Designing a nanobody against an archaeal Toprim domain protein

The target is a Toprim domain-containing protein from Candidatus Woesearchaeota, and the binder is a nanobody. Every structure and binding outcome here is computed, not measured.

Target sequence: MILVPRRTNPKNIPDLDKIINWWKTLKKASLKNIIIVQRKRDSKALLNLRCKNVIYETKPLEDFIEKVYNKQKPVILLYDGTRPGDKAAEKIKSLLQQRKIKVNTRFRKLLYTFKDRTIAGIWKTIKRNAGSIRVQKELPLM

Starting nanobody: QVQLVESGGGLVQAGGSLRLSCAASGSISGALRVGWYRQAPGKQRELVAAIILDTDKEYADSVKGRFTLSRDNAKNTVYLQMNSLKPEDTAVYYCNVRRSRDYWGQGTQVTVSS

Here is the predicted structure of the unmutated complex.
């Protein structure tokens, strides 16, 4: 049995307003941009947050880049704000820029201002604080 | 920091209608949840209707088809249109706005007589 005393900054309140603003801005931007995430789970999290145009990285990577290129839209690159996420994001960013695709990394950089810097963790935080939320059961297929 | 003022309650006969309004002192467009709860005497406060994450509307089963939730972000106001009222709808109705915390109004009484 593990009882972890919470060092609550009460209910993570200091980050929540920033997370909400980040989310609302991201959702609006998703109407005109492709959002690329690393994992299928992350794409599901953003779908549950009602973002549009979300896709996740697939192998082979060159086929994935071609698919993104053919959509003729700028990209929001949104991998987790972790060291593995940084390395993966930099590789994808480089490949996209070689194809002259416009890449926005600002939303990912803002993750470093949050206590939980993962896409899945942000979804959990919003879900917990919004109460009942209908979960999207279908993922958009590209 | 957000103050909520409900209005539009009152006494109405069964089958009648009322429209509740909740005026907020600040913006409601940044809220995770905006809506209405109600509490009848001796009962727990229950959800009536809410807008969640700006888009998803949720209604209690007992009010679906009779109540309609709407909002006007420019006026920072939330509305509850209550039609086909029944005596079991009698309660104090509370406006709720959730951001990083919950804000509640003082409530407005709705009494539905036979």
């Amino acid at each position: 049995m593990i009882l972890v005393p919470r060092r609550t900054n009460p209910k993570n309140i200091p980050d929540l307003d920033k997370i909400i603003n980040w989310w609302k801005t991201l959702k609006k931007a998703s109407l005109k941009n492709i959002i690329i995430v690393q994992r299928k789970r992350d794409s599901k999290a953003l779908l549950n947050l009602r973002c549009k145009n979300v896709i996740y990285e697939t192998k082979p990577l060159e086929d994935f880049i071609e698919k993104v290129y053919n959509k003729q839209k700028p990209v929001i690159l949104l991998y987790d704000g972790t060291r593995p996420g940084d390395k993966a994001a930099e590789k994808i960013k480089s490949l996209l820029q070689q194809r002259k695709i416009k890449v926005n990394t600002r939303f990912r950089k803002l993750l470093y201002t949050f206590k939980d810097r993962t896409i899945a963790g942000i979804w959990k935080t919003i879900k917990r604080n919004a109460g009942s939320i209908r979960v999207q059961k279908e993922l958009p297929l590209m | 920091q957000v103050q909520l003022v409900e209005s539009g309650g009152g006494l109405v006969q069964a089958g009648g209608s009322l429209r509740l309004s909740c005026a907020a002192s600040g913006s409601i467009s940044g809220a995770l949840r905006v809506g209405w709860y109600r509490q009848a005497p001796g009962k727990q406060r229950e959800l009536v209707a809410a807008i969640i994450l700006d888009t998803d509307k949720e209604y209690a089963d007992s009010v679906k088809g009779r109540f309609t939730l709407s909002r006007d972000n420019a006026k920072n106001t939330v509305y509850l249109q209550m039609n086909s009222l029944k005596p079991e709808d009698t309660a104090v109705y509370y406006c709720n706005v959730r951001r990083s915390r919950d804000y509640w109004g003082q409530g407005t009484q709705v009494t539905v007589s036979s």

Numbering runs sequentially along each chain, with no antibody scheme. The target's site includes a loop from Pro10 to Asp15, helical residues from Leu16 to Lys27, and patches around Arg50 and Ala130.

Initially, binder Leu32 in CDR1 rests against target Ile20, Asn129 and Ala130, while binder Arg33 hydrogen-bonds to that alanine's backbone. In CDR2, Leu53 meets target Trp23 and Ala130, and Asp56 forms a salt bridge with target Arg50. In CDR3, Ser100 lies against target Leu16 and Asp17. Each variant is built from and compared with the best design so far, called the reference. All substitutions are in the binder.

1. With leucine 32 to threonine and arginine 98 to proline, the variant is predicted to perform far worse than the reference. No reliable pose emerges. Threonine offers less nonpolar surface to target Ile20 and Ala130, while proline constrains the CDR3 backbone where arginine only grazed target Asn129. Either could be responsible.

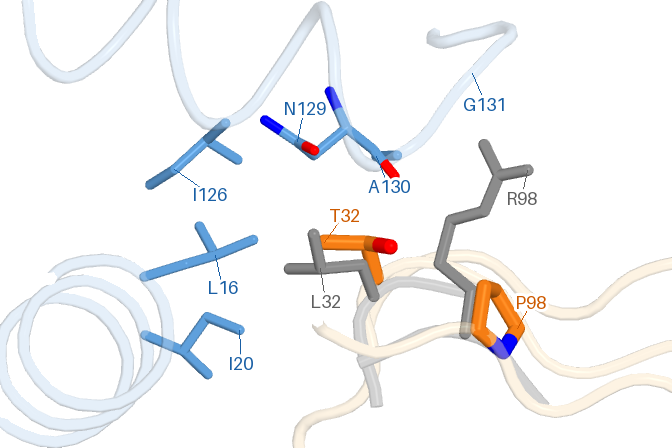
Leucine 32 to threonine and arginine 98 to proline on the earlier pose, near target Ile20 and Ala130, with old side chains gray, new ones orange and target residues blue. The close-ups each come from a single predicted structure, whose polar contacts are dashed; the text counts only contacts that most of the models share.

2. Combining isoleucine 52 to valine, threonine 55 to valine and serine 100 to arginine makes for a much worse predicted binder. The model cannot place it with confidence. The first two positions only brushed target Ala130 and Arg50, so one suspect is the long arginine, which may not fit against target Leu16 and Asp17.

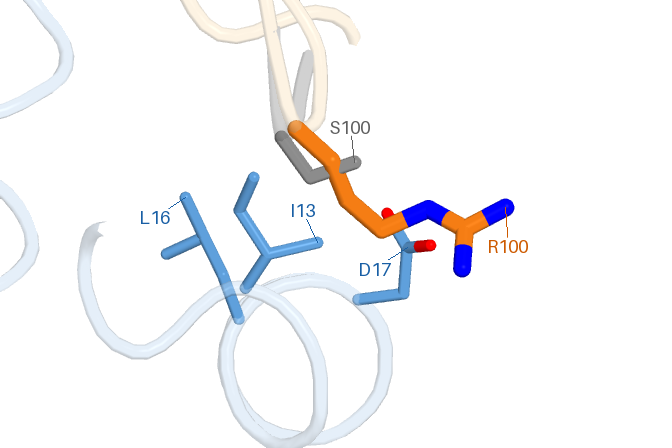
Serine 100 to arginine on the earlier pose, beside target Ile13, Leu16 and Asp17.

3. Glycine 30 to leucine, aspartate 56 to phenylalanine and arginine 101 to glutamine together signal a possible affinity gain in the model. Leu30 supplies a side chain that leans on target Lys24, and the pose shifts so that binder Ala31 hydrogen-bonds to that lysine through its backbone. These gains may outweigh losing the salt bridge to target Arg50 and binder Arg33's hydrogen bond. Neither Phe56 nor Gln101 holds a steady contact. This variant becomes the reference.

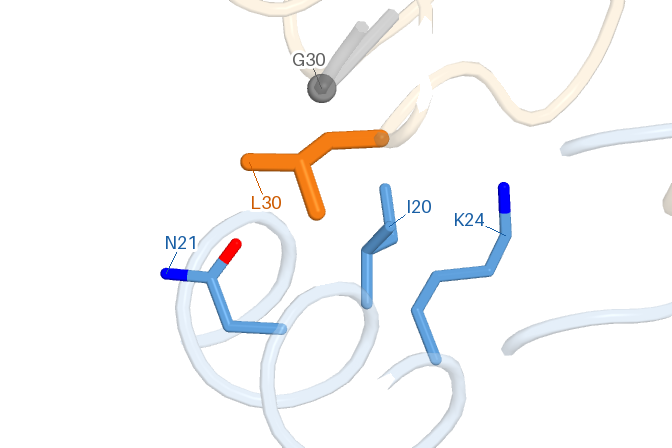
Glycine 30 to leucine, near target Ile20, Asn21 and Lys24.

4. The variant with glutamate 58 to leucine and arginine 98 to proline is predicted to fare far worse than the reference. It has no dependable pose. Leucine cannot keep the salt bridge that Glu58 in CDR2 made with target Arg134, and proline may again distort CDR3.

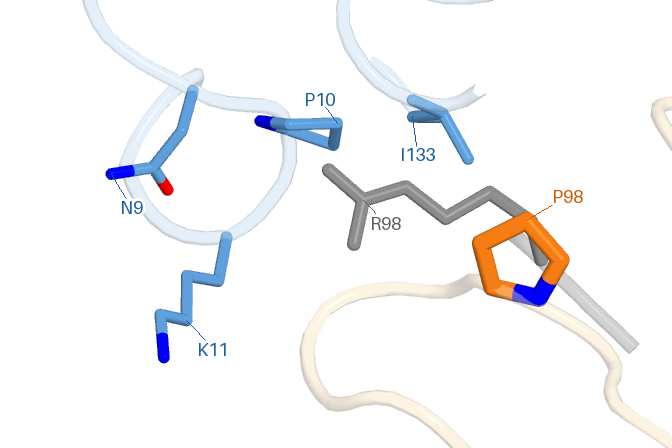
Arginine 98 to proline on the earlier pose, near target Asn9, Pro10 and Lys11.

5. Glutamate 58 to asparagine with aspartate 102 to valine makes for a better predicted binder. Asn58 gives up the same salt bridge and merely grazes target Ser132, which points toward proline as the earlier problem. Val102 in CDR3 settles against target Asn9 and Pro10, where aspartate had no steady partner. As the pose shifts, binder Arg98 reaches the target's Lys11 backbone and Leu16, and binder Ile52 meets target Ala130, although the new contacts with target Lys24 from variant 3 disappear. Both substitutions carry forward.

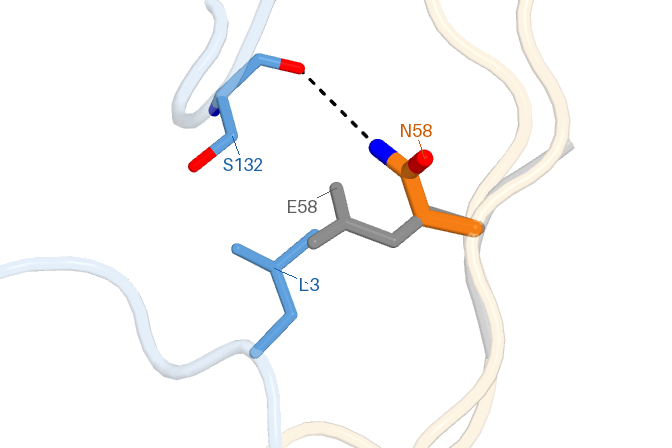
Glutamate 58 to asparagine, with the old binder on the new pose, near target Leu3 and Ser132.

6. For leucine 32 to tyrosine with leucine 53 to isoleucine, the prediction is a large affinity loss. No convincing pose is found. Leu32 sat among target Leu16, Ile20, Asn129 and Ala130, and Leu53 against target Trp23 and Ile126. A bulky ring or a branch nearer the backbone may fit these largely nonpolar surfaces poorly.

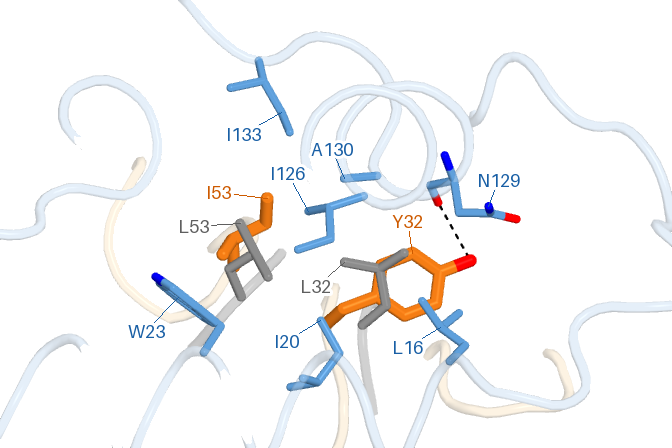
Leucine 32 to tyrosine and leucine 53 to isoleucine, near target Ile20, Trp23 and Ile126.

7. With leucine 30 to tyrosine and leucine 32 to isoleucine, the variant is expected to perform far worse than the reference. Position 30 moves from target Asn21 to Ile20, and Ile32 no longer reaches target Leu16. Binder Arg98 also loses that leucine, and binder Ser100 trades its hydrogen bonds to the target's Ile13 and Pro14 backbone for one to Asp17. Changes in CDR1 thus seem to unsettle CDR3.

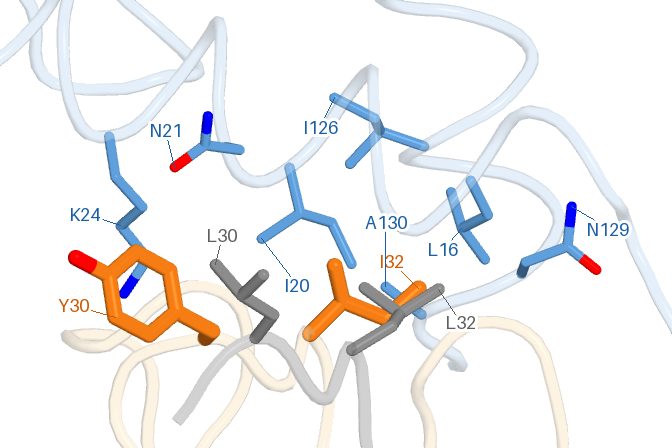
Leucine 30 to tyrosine and leucine 32 to isoleucine, near target Leu16, Ile20 and Asn21.

8. Aspartate 54 to glutamate with valine 102 to aspartate makes for a worse predicted binder. Glu54 in CDR2 keeps the salt bridge to target Lys24 and adds packing there, but Asp102 loses target Asn9 and hardly reaches Pro10. A charged group probably suits the proline ring less well than valine does.

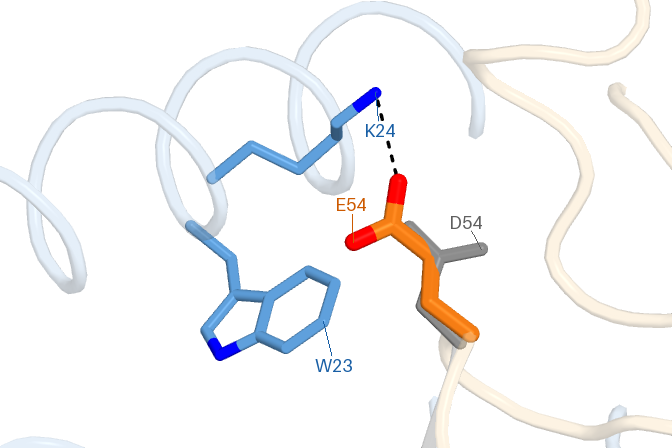
Aspartate 54 to glutamate, with the old binder on the new pose, beside target Trp23 and Lys24.

9. Serine 29 to arginine with serine 100 to asparagine suggests an affinity gain in the model. Arg29 in CDR1 keeps a backbone hydrogen bond to target Lys24, despite bringing like charges together. Asn100 fits more extensively than serine, lying against target Ile13, Pro14 and Asp17 and hydrogen-bonding to the target backbone, now including Leu16. Its amide, both donor and acceptor, seems suited to this junction of loop and helix. In the shifted pose, binder Leu30, Leu32 and Leu53 gain target Ile20, Ile126 and Leu49, respectively. This is the new reference.

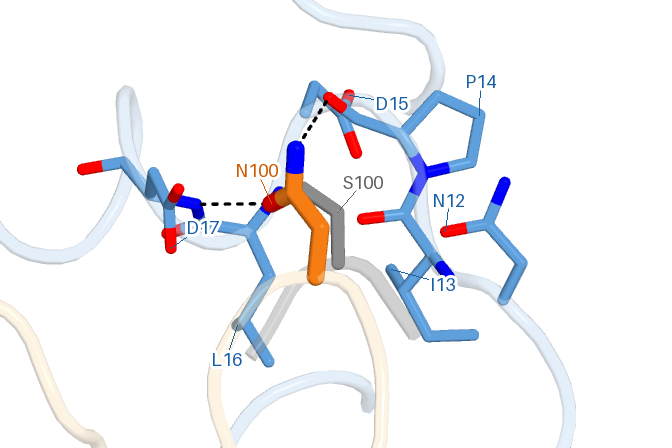
Serine 100 to asparagine, beside target Ile13, Pro14, Leu16 and Asp17.

10. The variant with leucine 32 to asparagine, arginine 98 to methionine and valine 102 to leucine is predicted to perform far worse than the reference. Its pose is unresolved. Asparagine puts a polar group into a mostly nonpolar patch, methionine cannot replace arginine's hydrogen bond to the target's Lys11 backbone, and leucine adds bulk beside target Pro10. Their effects cannot be separated.

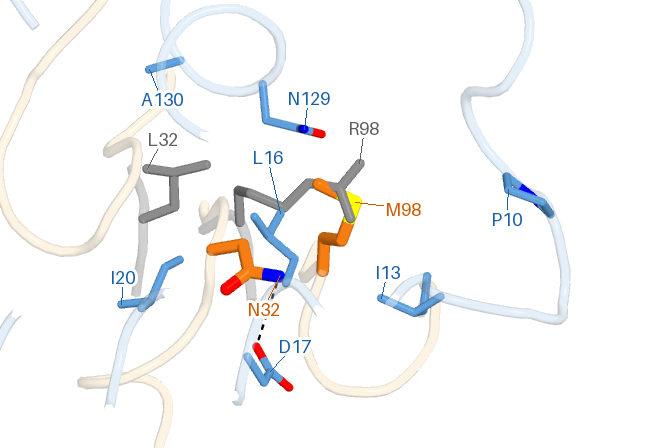
Leucine 32 to asparagine and arginine 98 to methionine, near target Leu16, Ile20 and Ala130.

11. Arginine 33 to methionine with isoleucine 52 to methionine makes for a much worse predicted binder. Both methionines only skim target Ala130, which Ile52 had pressed against. The pose shifts, giving binder Asp54 a salt bridge to target Lys27 and moving binder Leu53 from target Leu49 to Trp123 and Ala130. Binder Arg98 loses target Lys11 and Leu16, which may cost more than the new contacts supply.

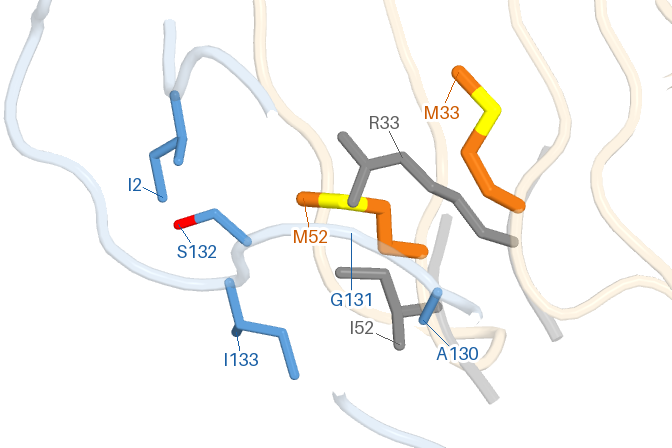
Arginine 33 to methionine and isoleucine 52 to methionine, near target Ala130 and Gly131.

12. For arginine 29 to glutamate, phenylalanine 56 to methionine and arginine 98 to isoleucine, the model indicates an affinity loss. Glu29 removes the like-charge pairing with target Lys24, and Met56 adds target Ile133 to the Arg50 contact. However, Ile98 cannot hydrogen-bond to the target's Lys11 backbone and only grazes Leu16. The pose shifts and binder Leu32, Arg99 and Asn100 each lose packing, suggesting that Arg98 helps seat its neighbours.

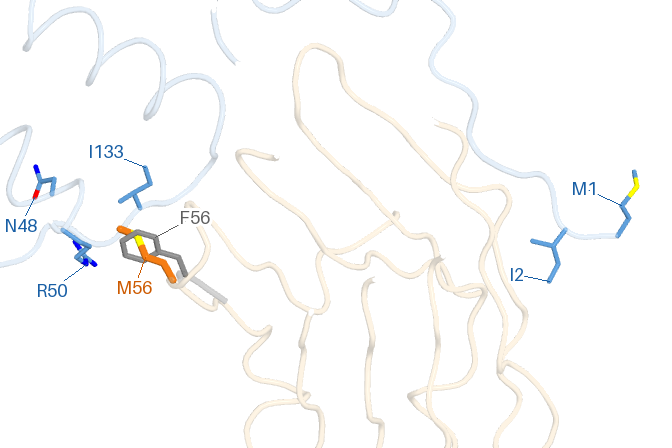
Phenylalanine 56 to methionine, near target Arg50 and Ile133.

13. With arginine 33 to tyrosine and aspartate 54 to tyrosine, the variant is expected to fare far worse than the reference. The model settles on no pose. Tyr54 forfeits the salt bridge to target Lys24, and Tyr33 may crowd target Ala130 and Gly131, which arginine touched only lightly.

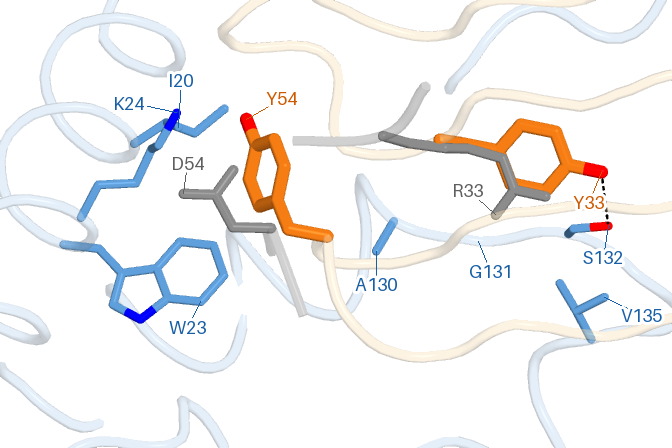
Arginine 33 to tyrosine and aspartate 54 to tyrosine, near target Lys24, Ala130 and Gly131.

14. Combining arginine 29 to asparagine, phenylalanine 56 to tyrosine and arginine 99 to asparagine makes for a much worse predicted binder. Asn29 keeps the backbone bond to target Lys24, and Tyr56 adds a hydrogen bond to the target's Asn48 backbone. But Asn99 in CDR3 loses arginine's salt bridge and packing with target Asp17, a plausible cause. The pose shifts, and binder Leu32, Leu53 and Arg98 lose target Ile126, Leu49 and Leu16, respectively.

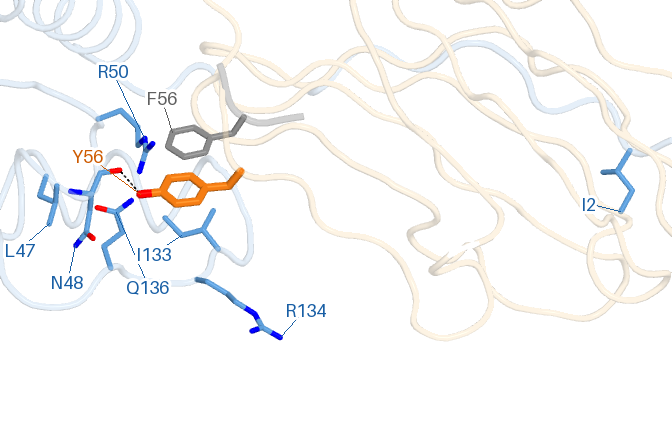
Phenylalanine 56 to tyrosine, near target Asn48, Arg50 and Ile133.

15. Leucine 30 to methionine, aspartate 54 to glutamate and glutamine 101 to glutamate together signal a possible affinity loss in the model. Glu54 keeps the salt bridge to target Lys24 and reaches Trp23, while Glu101 still meets target Asn12. Met30 loses target Ile20, and in the shifted pose binder Leu32 and Leu53 lose target Ile126 and Leu49. Poorer nonpolar packing may explain the result.

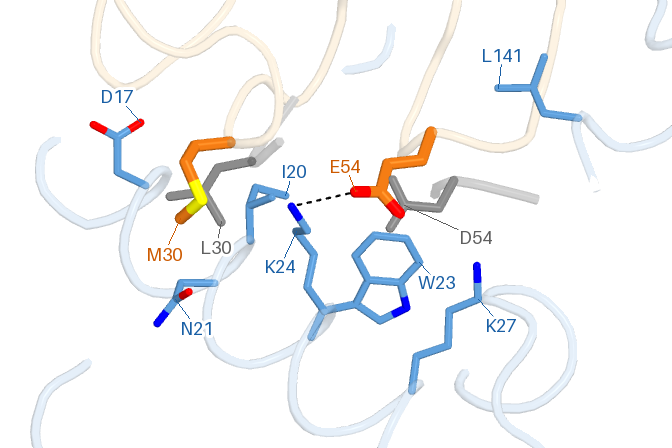
Leucine 30 to methionine and aspartate 54 to glutamate, near target Ile20, Asn21, Trp23 and Lys24.

The best design is variant 9, which also carries the substitutions of variants 3 and 5. It is predicted to bind far better than the start, with a confidently modelled interface.

Final nanobody: QVQLVESGGGLVQAGGSLRLSCAASGSIRLALRVGWYRQAPGKQRELVAAIILDTFKNYADSVKGRFTLSRDNAKNTVYLQMNSLKPEDTAVYYCNVRRNQVYWGQGTQVTVSS

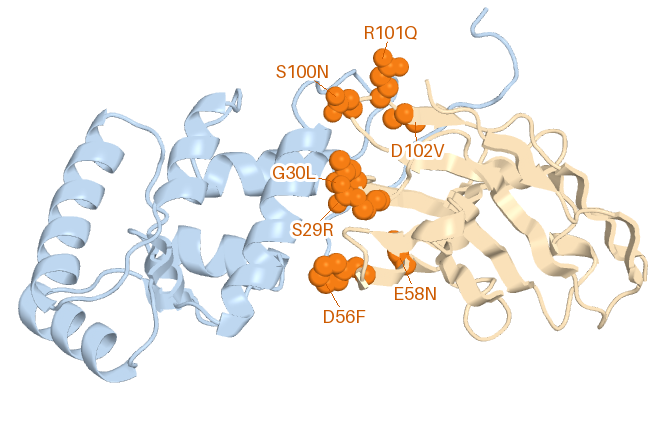
The final complex, with the target pale blue, the binder pale orange and side chains that differ from the start as orange spheres.

Because substitutions always came in groups, preferences at single positions remain inferences. The predictions favor a nonpolar centre: binder Leu32 among target Leu16, Ile20, Ile126 and Ala130, flanked by binder Leu30 on target Ile20, Ile52 on target Ala130, and Leu53 on target Trp23 and Leu49. In CDR3 they favor Arg98 for the target's Lys11 backbone, Arg99 for target Asp17, a compact hydrogen-bonding Asn100 for the backbone from target Ile13 to Asp17, and a small nonpolar Val102 for target Pro10. At the edge, they favor binder Asp54 opposite target Lys24, while salt bridges to target Arg50 and Arg134 appear dispensable.

The predictions argue against replacing binder Leu32, even with isoleucine, against removing the arginines at binder positions 33, 98 or 99, and against added peripheral contacts that come at the expense of central packing.